Shaping an antibody against a pentapeptide repeat protein

A surface made of short, glycine-rich turns gives an antibody few large side chains to grip. The site on this pentapeptide repeat-containing protein from the Terrabacteria group posed that problem, offering exposed backbone and many asparagines, with scattered prolines, histidines and acidic residues.

Target sequence: MAMQVNGLEIGPGAHLPNADLSGADLTNANLSGADLMHANLRKANLTHANLTNANLSNANLAKAKLSKAQLTGANLSKAHLHQANLTNAHMSGANLTGADITGANMTGADLSGATMPDGKVHKKTHA

Starting antibody Fv: VH: QVQLQESGPGLVKPSETLSLTCSISGVSMGTHKWSWIRQSPGKGLEWIGYIYGESVTKYNPSLKSRLTISVDTSKNQFSLKITSVTAADTAVYYCASYKPSSSIPFGYWGQGTPVTVSS VL: EIVLTQSPATLSVSPGGRASLSCRASQSISDYLSWYQQKPGQAPRLVIYGASNRLTDISPRFSGSRSGTDFNLTISRMQSGDFAVYFCQQTLQLPFTFGQGTKLEIK

Predicted starting complex, target first:
């Protein structure tokens, strides 16, 4: 059974470009591989959400809660992450090229191999 | 390099089931939406549907009641079944895919396999 | 579903000339429009995505643009390999839909 939020079907591989999910409760949602380009996720709660390999390019995530979200391999290029909470997020290999991370809290986030807003790759930590 | 190759019978009788397989190499199946697209003189290019992961499917509503798309991860393959075929299902069938995280749509295509529905 | 109408159906252009192909969407699709090139006996090949973004191997002679629901593909300095059928496709909404094609042929 697919999860429904704001009349939209939420689930793995969802096709949600330009979706309005502002303020939505997406806690623990499985959005792995979802197309969320240009989605409005302002103030959405994505705590513990699975966004592995999702496309969030140009999405509005201002003030979104992304604590402990799985963002491995996600495309966040040009995303608006102003004041987003990314504490302890798993962002290994994520693409943040051109993203606005002003005021974002990335404490404890795993950025190994991520492409940072300036286009440079965050160095991987040795195991 | 992602490579896709369609296989299956080129001739199917009316009212029977069209069944095709697409073999995949060069990529993990979990990172892409695996799609079927067909092309006929009467309808041009028509998106049939895709599968993500092992079981999440999206189908074109015009065909939905007759379609099954499935994955066999042990063989790195996905398949298409269309039941109750008619002459309208005669087409070249392509498997295709895109990686959602890339923002690039159908960048990978098989070579296509013609299927004729004829008695 | 979103209908894409391509014009003209056939366009004749001399080598070295310039081609302009049109695709109109039945409703707003933002920039979710792609262009594919198809040569006889081959699968379609993606050339432009996001209305105006070329794939890495595509010559800058190919240019895509949007004005509202009207999209254009322009090919300058036409070469022998550019004569093909071109399809537009939208990816804003399921089902994904294609235009009926424009055949670009040598004049």
């Amino acid at each position: 059974m697919a999860m429904q939020v704001n009349g939209l079907e939420i689930g793995p591989g969802a096709h949600l470009p330009n979706a309005d999910l502002s303020g939505a409760d997406l806690t623990n949602a499985n959005l792995s591989g979802a197309d969320l380009m240009h989605a409005n996720l302002r103030k959405a709660n994505l705590t513990h959400a699975n966004l592995t390999n999702a496309n969030l390019s140009n999405a509005n995530l201002a003030k979104a809660k992304l604590s402990k979200a799985q963002l491995t391999g996600a495309n966040l290029s040009k995303a608006h992450l102003h004041q987003a909470n990314l504490t302890n997020a798993h962002m290994s290999g994520a693409n943040l090229t051109g993203a606005d991370i002003t005021g974002a809290n990335m404490t404890g986030a795993d950025l190994s191999g991520a492409t940072m807003p300036d286009g440079k790759v965050h160095k991987k930590t040795h195991a | 390099q992602v490579q896709l190759q369609e296989s299956g019978p080129g001739l199917v009788k009316p009212s029977e089931t069209l069944s095709l397989t697409c073999s995949i190499s060069g990529v993990s199946m979990g990172t892409h939406k695996w799609s079927w697209i067909r092309q006929s003189p009467g309808k041009g290019l028509e998106w049939i549907g895709y599968i993500y992961g092992e079981s999440v499917t999206k189908y074109n509503p015009s065909l939905k009641s007759r379609l099954t798309i499935s994955v066999d991860t042990s063989k790195n393959q996905f398949s298409l079944k269309i039941t109750s075929v008619t002459a309208a299902d005669t087409a070249v069938y392509y498997c295709a895919s895109y990686k959602p995280s890339s923002s690039i749509p159908f960048g990978y295509w098989g070579q296509g396999t013609p299927v004729t529905v004829s008695s | 579903e979103i209908v894409l109408t391509q014009s003209p159906a056939t366009l004749s252009v001399s080598p070295g000339g310039r081609a302009s192909l049109s695709c109109r969407a039945s409703q707003s699709i933002s920039d979710y429009l792609s262009w594919y090139q198809q040569k006889p006996g081959q699968a379609p090949r993606l050339v432009i995505y996001g209305a105006s973004n070329r794939l890495t191997d595509i010559s800058p002679r190919f240019s895509g643009s949007r004005s509202g629901t009207d999209f254009n593909l322009t090919i300058s300095r036409m070469q022998s390999g550019d004569f093909a059928v071109y399809f537009c496709q939208q990816t804003l909404q399921l089902p994904f839909t294609f235009g009926q094609g424009t055949k670009l042929e040598i004049k």

All structures and binding outcomes here were computed rather than measured. Residues are numbered sequentially along each chain, and each round began from the best design so far.

Round 1. Heavy-chain Y98R was paired with light-chain Q93R. The tyrosine had hydrogen-bonded to target D35, while the glutamine had only grazed target H15. With both edits, binding was expected to increase relative to the starting design. R98 formed a salt bridge with D35, R93 stayed peripheral, and several nearby hydrogen bonds rearranged, including a new one from heavy-chain K33 to the target G33 backbone. Charge pairing was a plausible cause, although neither edit was tested alone. Both were carried forward.

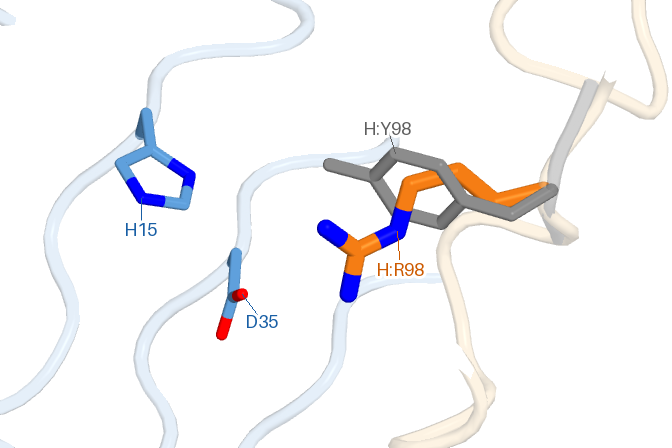
Heavy-chain Y98R with target H15 and D35, showing the old side chain in gray, the new one in orange and target residues in blue. Only one of the repeated predictions is pictured each time, with dashes for its possible hydrogen bonds; only those that persist from model to model count as bonds in the text.

Round 2. Heavy-chain K33S came with light-chain F96Q. The lysine had hydrogen-bonded to the backbone of target G13 and G33, and the phenylalanine had rested against target H15. Compared with the best design so far, the computed outcome was strongly negative for binding. Neither replacement held a steady contact, suggesting that serine lacked the reach and glutamine the flat packing face. Both edits were dropped.

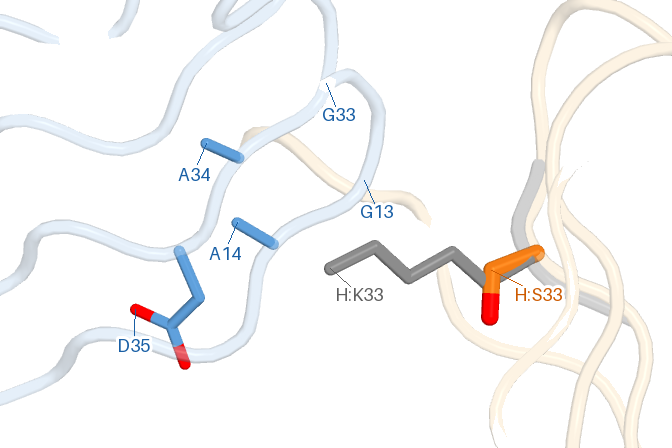
Heavy-chain K33S with target G13, A14, G33, A34 and D35.

Round 3. Heavy-chain P100A changed a CDR-H3 proline that lay against target G33. For binding the target, the edit was predicted to be beneficial. Alanine kept the same contact, so the contacts did not explain the gain; removing proline's backbone constraint may have let the loop settle better. The edit was kept.

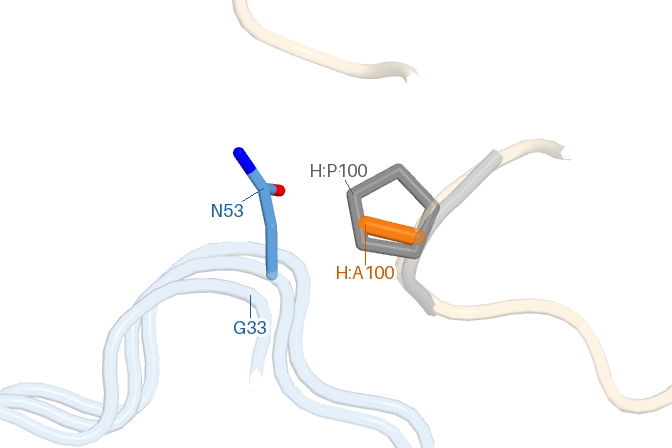
Heavy-chain P100A with target G33 and N53.

Round 4. Heavy-chain A100P was combined with light-chain T91S. The alanine had touched target G33, and the threonine's backbone had hydrogen-bonded to target H15. Binding was expected to decrease relative to the best design so far. Both contacts survived. Given round 3, the returning proline was the likelier cause, and neither edit was retained.

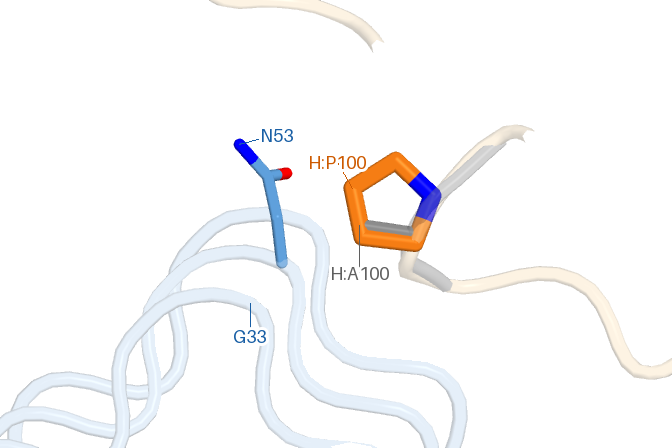
Heavy-chain A100P with target G33 and N53.

Round 5. Heavy-chain Y52E replaced a CDR-H2 tyrosine that covered target P12, G13, S32 and G33 and hydrogen-bonded to the G33 backbone. The computed outcome was strongly negative for binding. The variant could not be placed reliably on the target, leaving its contacts unknown. A flexible, charged side chain was probably a poor substitute for a ring lying across backbone. The tyrosine stayed.

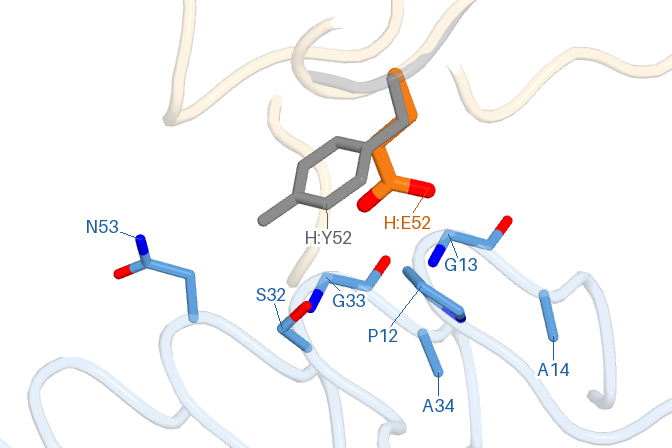
Heavy-chain Y52E, laid onto the earlier design's pose, with target P12, G13, S32 and G33.

Round 6. Heavy-chain K33Y and Y50W changed two residues that both hydrogen-bonded to the target G13 backbone, with K33 also reaching target G33. As far as binding went, the pair was predicted to be detrimental. Y33 preserved the lysine's contacts, but W50 lost its hydrogen bond and only brushed target H15. Heavy-chain Y52 also lost its packing against target P12, as did light-chain L92 against target N18. The added bulk may have displaced these neighbours. Both edits were discarded.

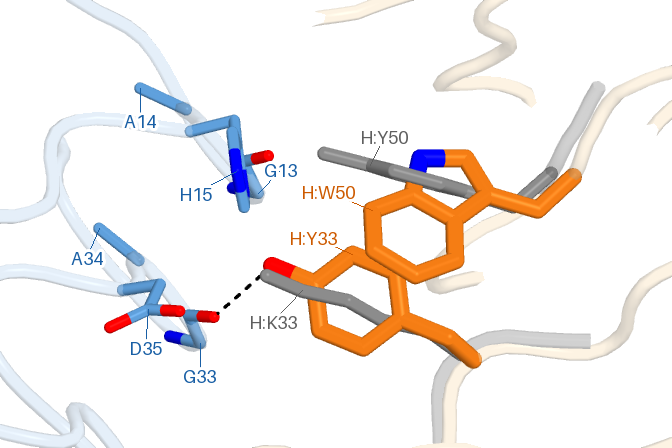
Heavy-chain K33Y and Y50W with target G13, H15, G33 and D35.

Round 7. Heavy-chain Y52I accompanied heavy-chain S102A. The tyrosine had spanned the turns bearing target G13 and G33, while the serine's backbone had bonded to target N55. Binding was expected to fall sharply below that of the best design so far. A102 kept its backbone bond, but I52 touched only the two glycines, and heavy-chain K33 lost its bond to G13. Reduced coverage at position 52 seemed the likelier cause. Neither edit was kept.

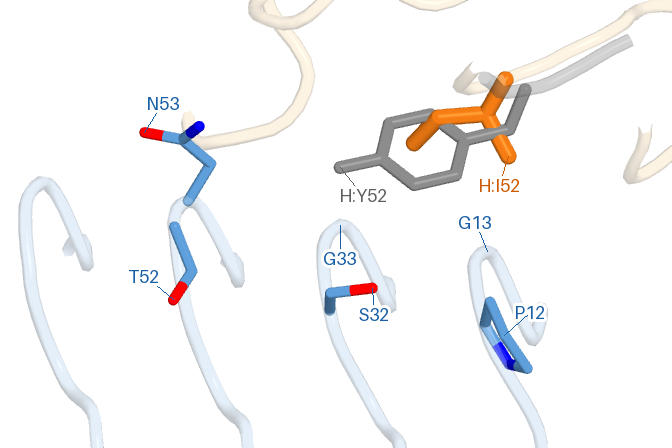
Heavy-chain Y52I with target P12, G13, S32 and G33.

Round 8. Heavy-chain Y52T, made alone, replaced the same ring over target P12, G13, S32 and G33. Against the best design so far, the modelled effect on binding was strongly negative. Threonine made only glancing contact with G13, suggesting that a hydroxyl on a short side chain could not make up for the ring's area. The edit was rejected.

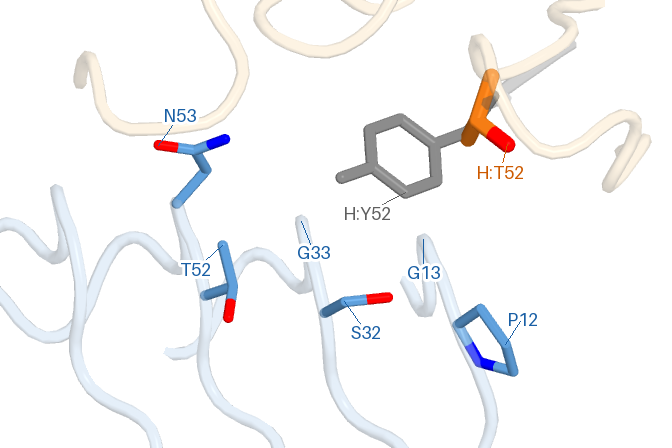
Heavy-chain Y52T with target P12, G13, S32 and G33.

Round 9. Light-chain T91D altered a CDR-L3 residue whose backbone hydrogen-bonded to target H15. For binding, the edit was predicted to be neutral. Aspartate made the same bond, probably because a main-chain contact depends little on the attached side chain. T91 was retained.

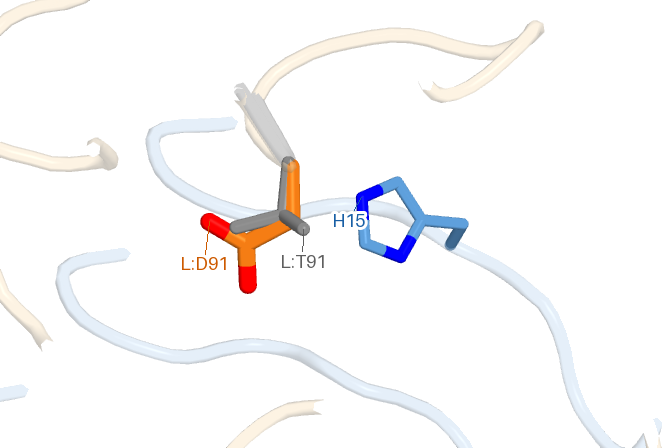
Light-chain T91D with target H15.

Round 10. Heavy-chain S101T was paired with light-chain L92S. The serine had made backbone hydrogen bonds to target N53 and N75; the leucine had bonded to target H15 and leaned on target P17 and N18. Binding was expected to decrease greatly. T101 lost the N53 bond, and S92 merely skimmed H15 and P17. Heavy-chain Y52 and A100 lost contacts too. Threonine's branching may have strained CDR-H3, or losing leucine may have removed a nonpolar support, but the effects could not be separated. Both edits were dropped.

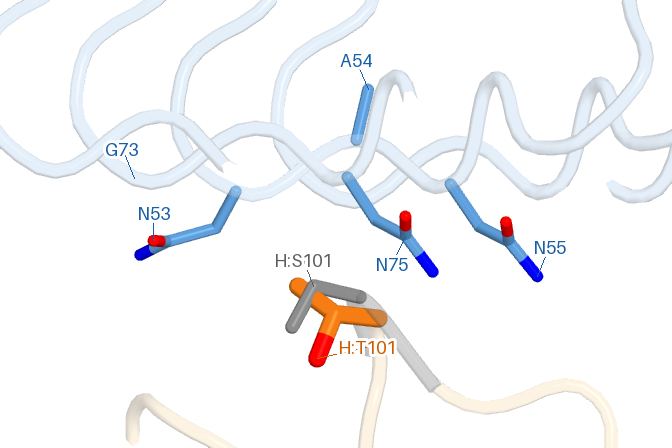
Heavy-chain S101T with target N53, N55 and N75.

Round 11. Heavy-chain G30A added a methyl group to a CDR-H1 residue at the fringe of target N53. The computed outcome was flat for binding. Alanine remained just as marginal, apparently too far out to contribute, and the glycine was kept.

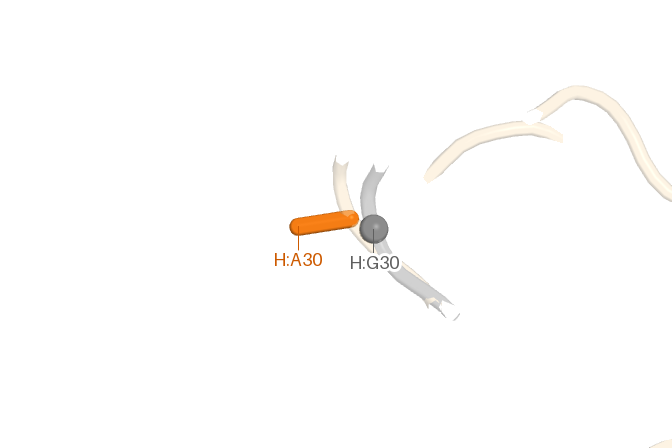
Heavy-chain G30A, with no target residue close enough to be drawn.

Round 12. Heavy-chain G30S came with heavy-chain Y52F. The glycine had grazed target N53, and the tyrosine had covered both glycine turns while bonding to the target G33 backbone. The pair was predicted to be neutral for binding. S30 made no lasting contact, while F52 lost the hydrogen bond but preserved all the packing. Alongside the other replacements at position 52, this suggested that the ring mattered more than its hydroxyl. The best design so far was unchanged.

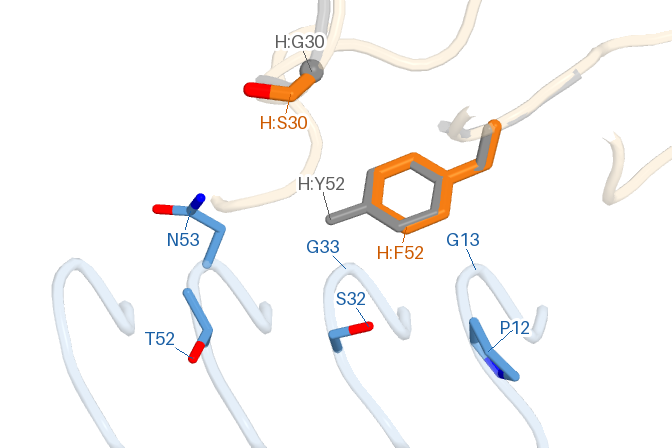
Heavy-chain Y52F and G30S with target P12, G13, S32, G33 and N53.

Round 13. Light-chain F96P replaced the CDR-L3 ring that rested on target H15. Binding was expected to decrease relative to the best design so far. Proline had no stable contact with the target. As with glutamine in round 2, the histidine lost an aromatic partner, which probably contributed, though proline may also have altered the loop. F96 stayed.

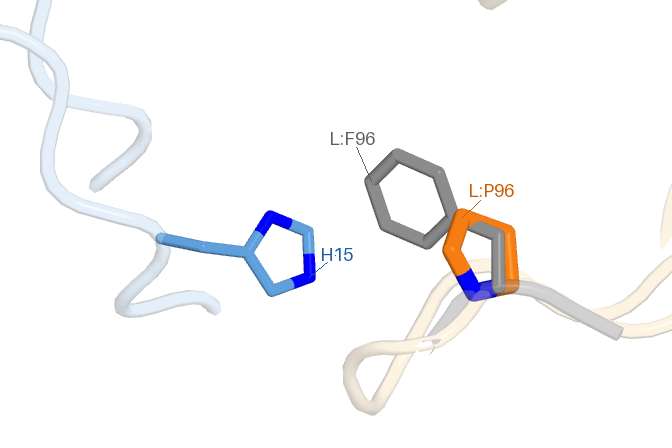
Light-chain F96P with target H15.

Round 14. Heavy-chain A100S was combined with light-chain Y32F. The alanine had touched target G33; the tyrosine had lain across target P17, N18 and M37, hydrogen-bonding to N18 and the M37 backbone. Computed binding came out about level with the best design so far. S100 kept its packing and added a bond to the target N53 backbone. F32 gave up its hydrogen bonds but extended its packing to target H38. Gains and losses may have cancelled, or each may have been small. Neither edit was adopted.

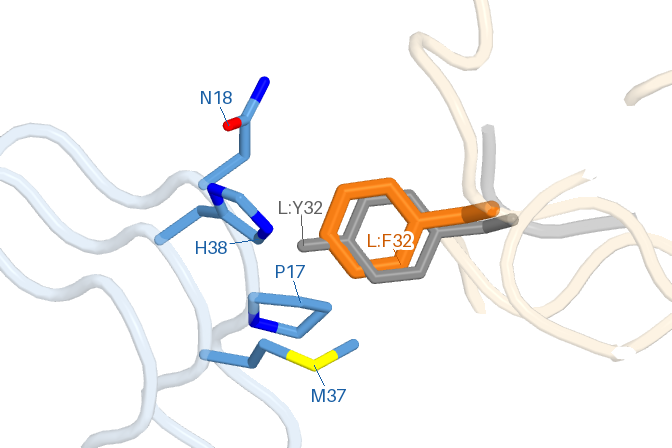
Light-chain Y32F with target P17, N18, M37 and H38.

The best design overall came from round 3 and carried heavy-chain Y98R and P100A with light-chain Q93R. It was predicted to bind far better than the starting antibody, with a confidently modelled interface.

Final sequence: VH: QVQLQESGPGLVKPSETLSLTCSISGVSMGTHKWSWIRQSPGKGLEWIGYIYGESVTKYNPSLKSRLTISVDTSKNQFSLKITSVTAADTAVYYCASRKASSSIPFGYWGQGTPVTVSS VL: EIVLTQSPATLSVSPGGRASLSCRASQSISDYLSWYQQKPGQAPRLVIYGASNRLTDISPRFSGSRSGTDFNLTISRMQSGDFAVYFCQQTLRLPFTFGQGTKLEIK

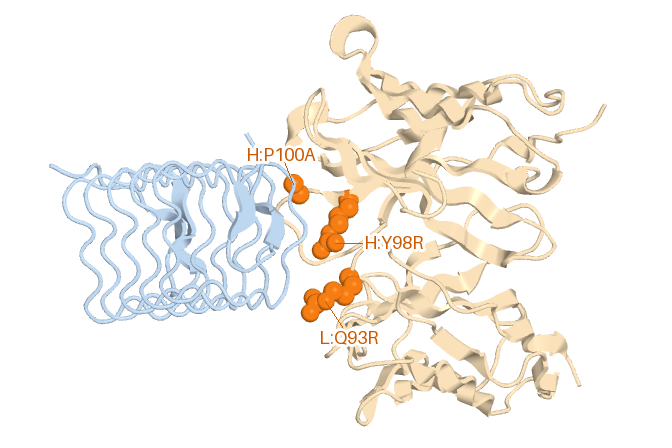
The whole final complex, with the target in pale blue, the antibody in pale orange and side chains that differ from the start as orange spheres.

For this target, the predictions favored aromatic rings laid across exposed turns. The clearest case was tyrosine or phenylalanine at heavy-chain 52, over target G13 and G33. Light-chain F96 against target H15 fitted the same preference for flat packing faces, as did a ring at light-chain 32 over target P17, N18 and M37. Around these, the favored design used heavy-chain K33 and Y50 to bond to target backbone, heavy-chain R98 and K58 to pair with target D35 and E9, and light-chain L92 to cover target P17, although none of these was tested alone. In CDR-H3, it placed a small residue at heavy-chain 100, followed by serines along the target's asparagines.

The predictions argued against proline at heavy-chain 100 and against removing the ring at heavy-chain 52 or light-chain 96. Paired edits also cautioned against shortening heavy-chain K33 or light-chain L92, and against enlarging heavy-chain Y50 or S101.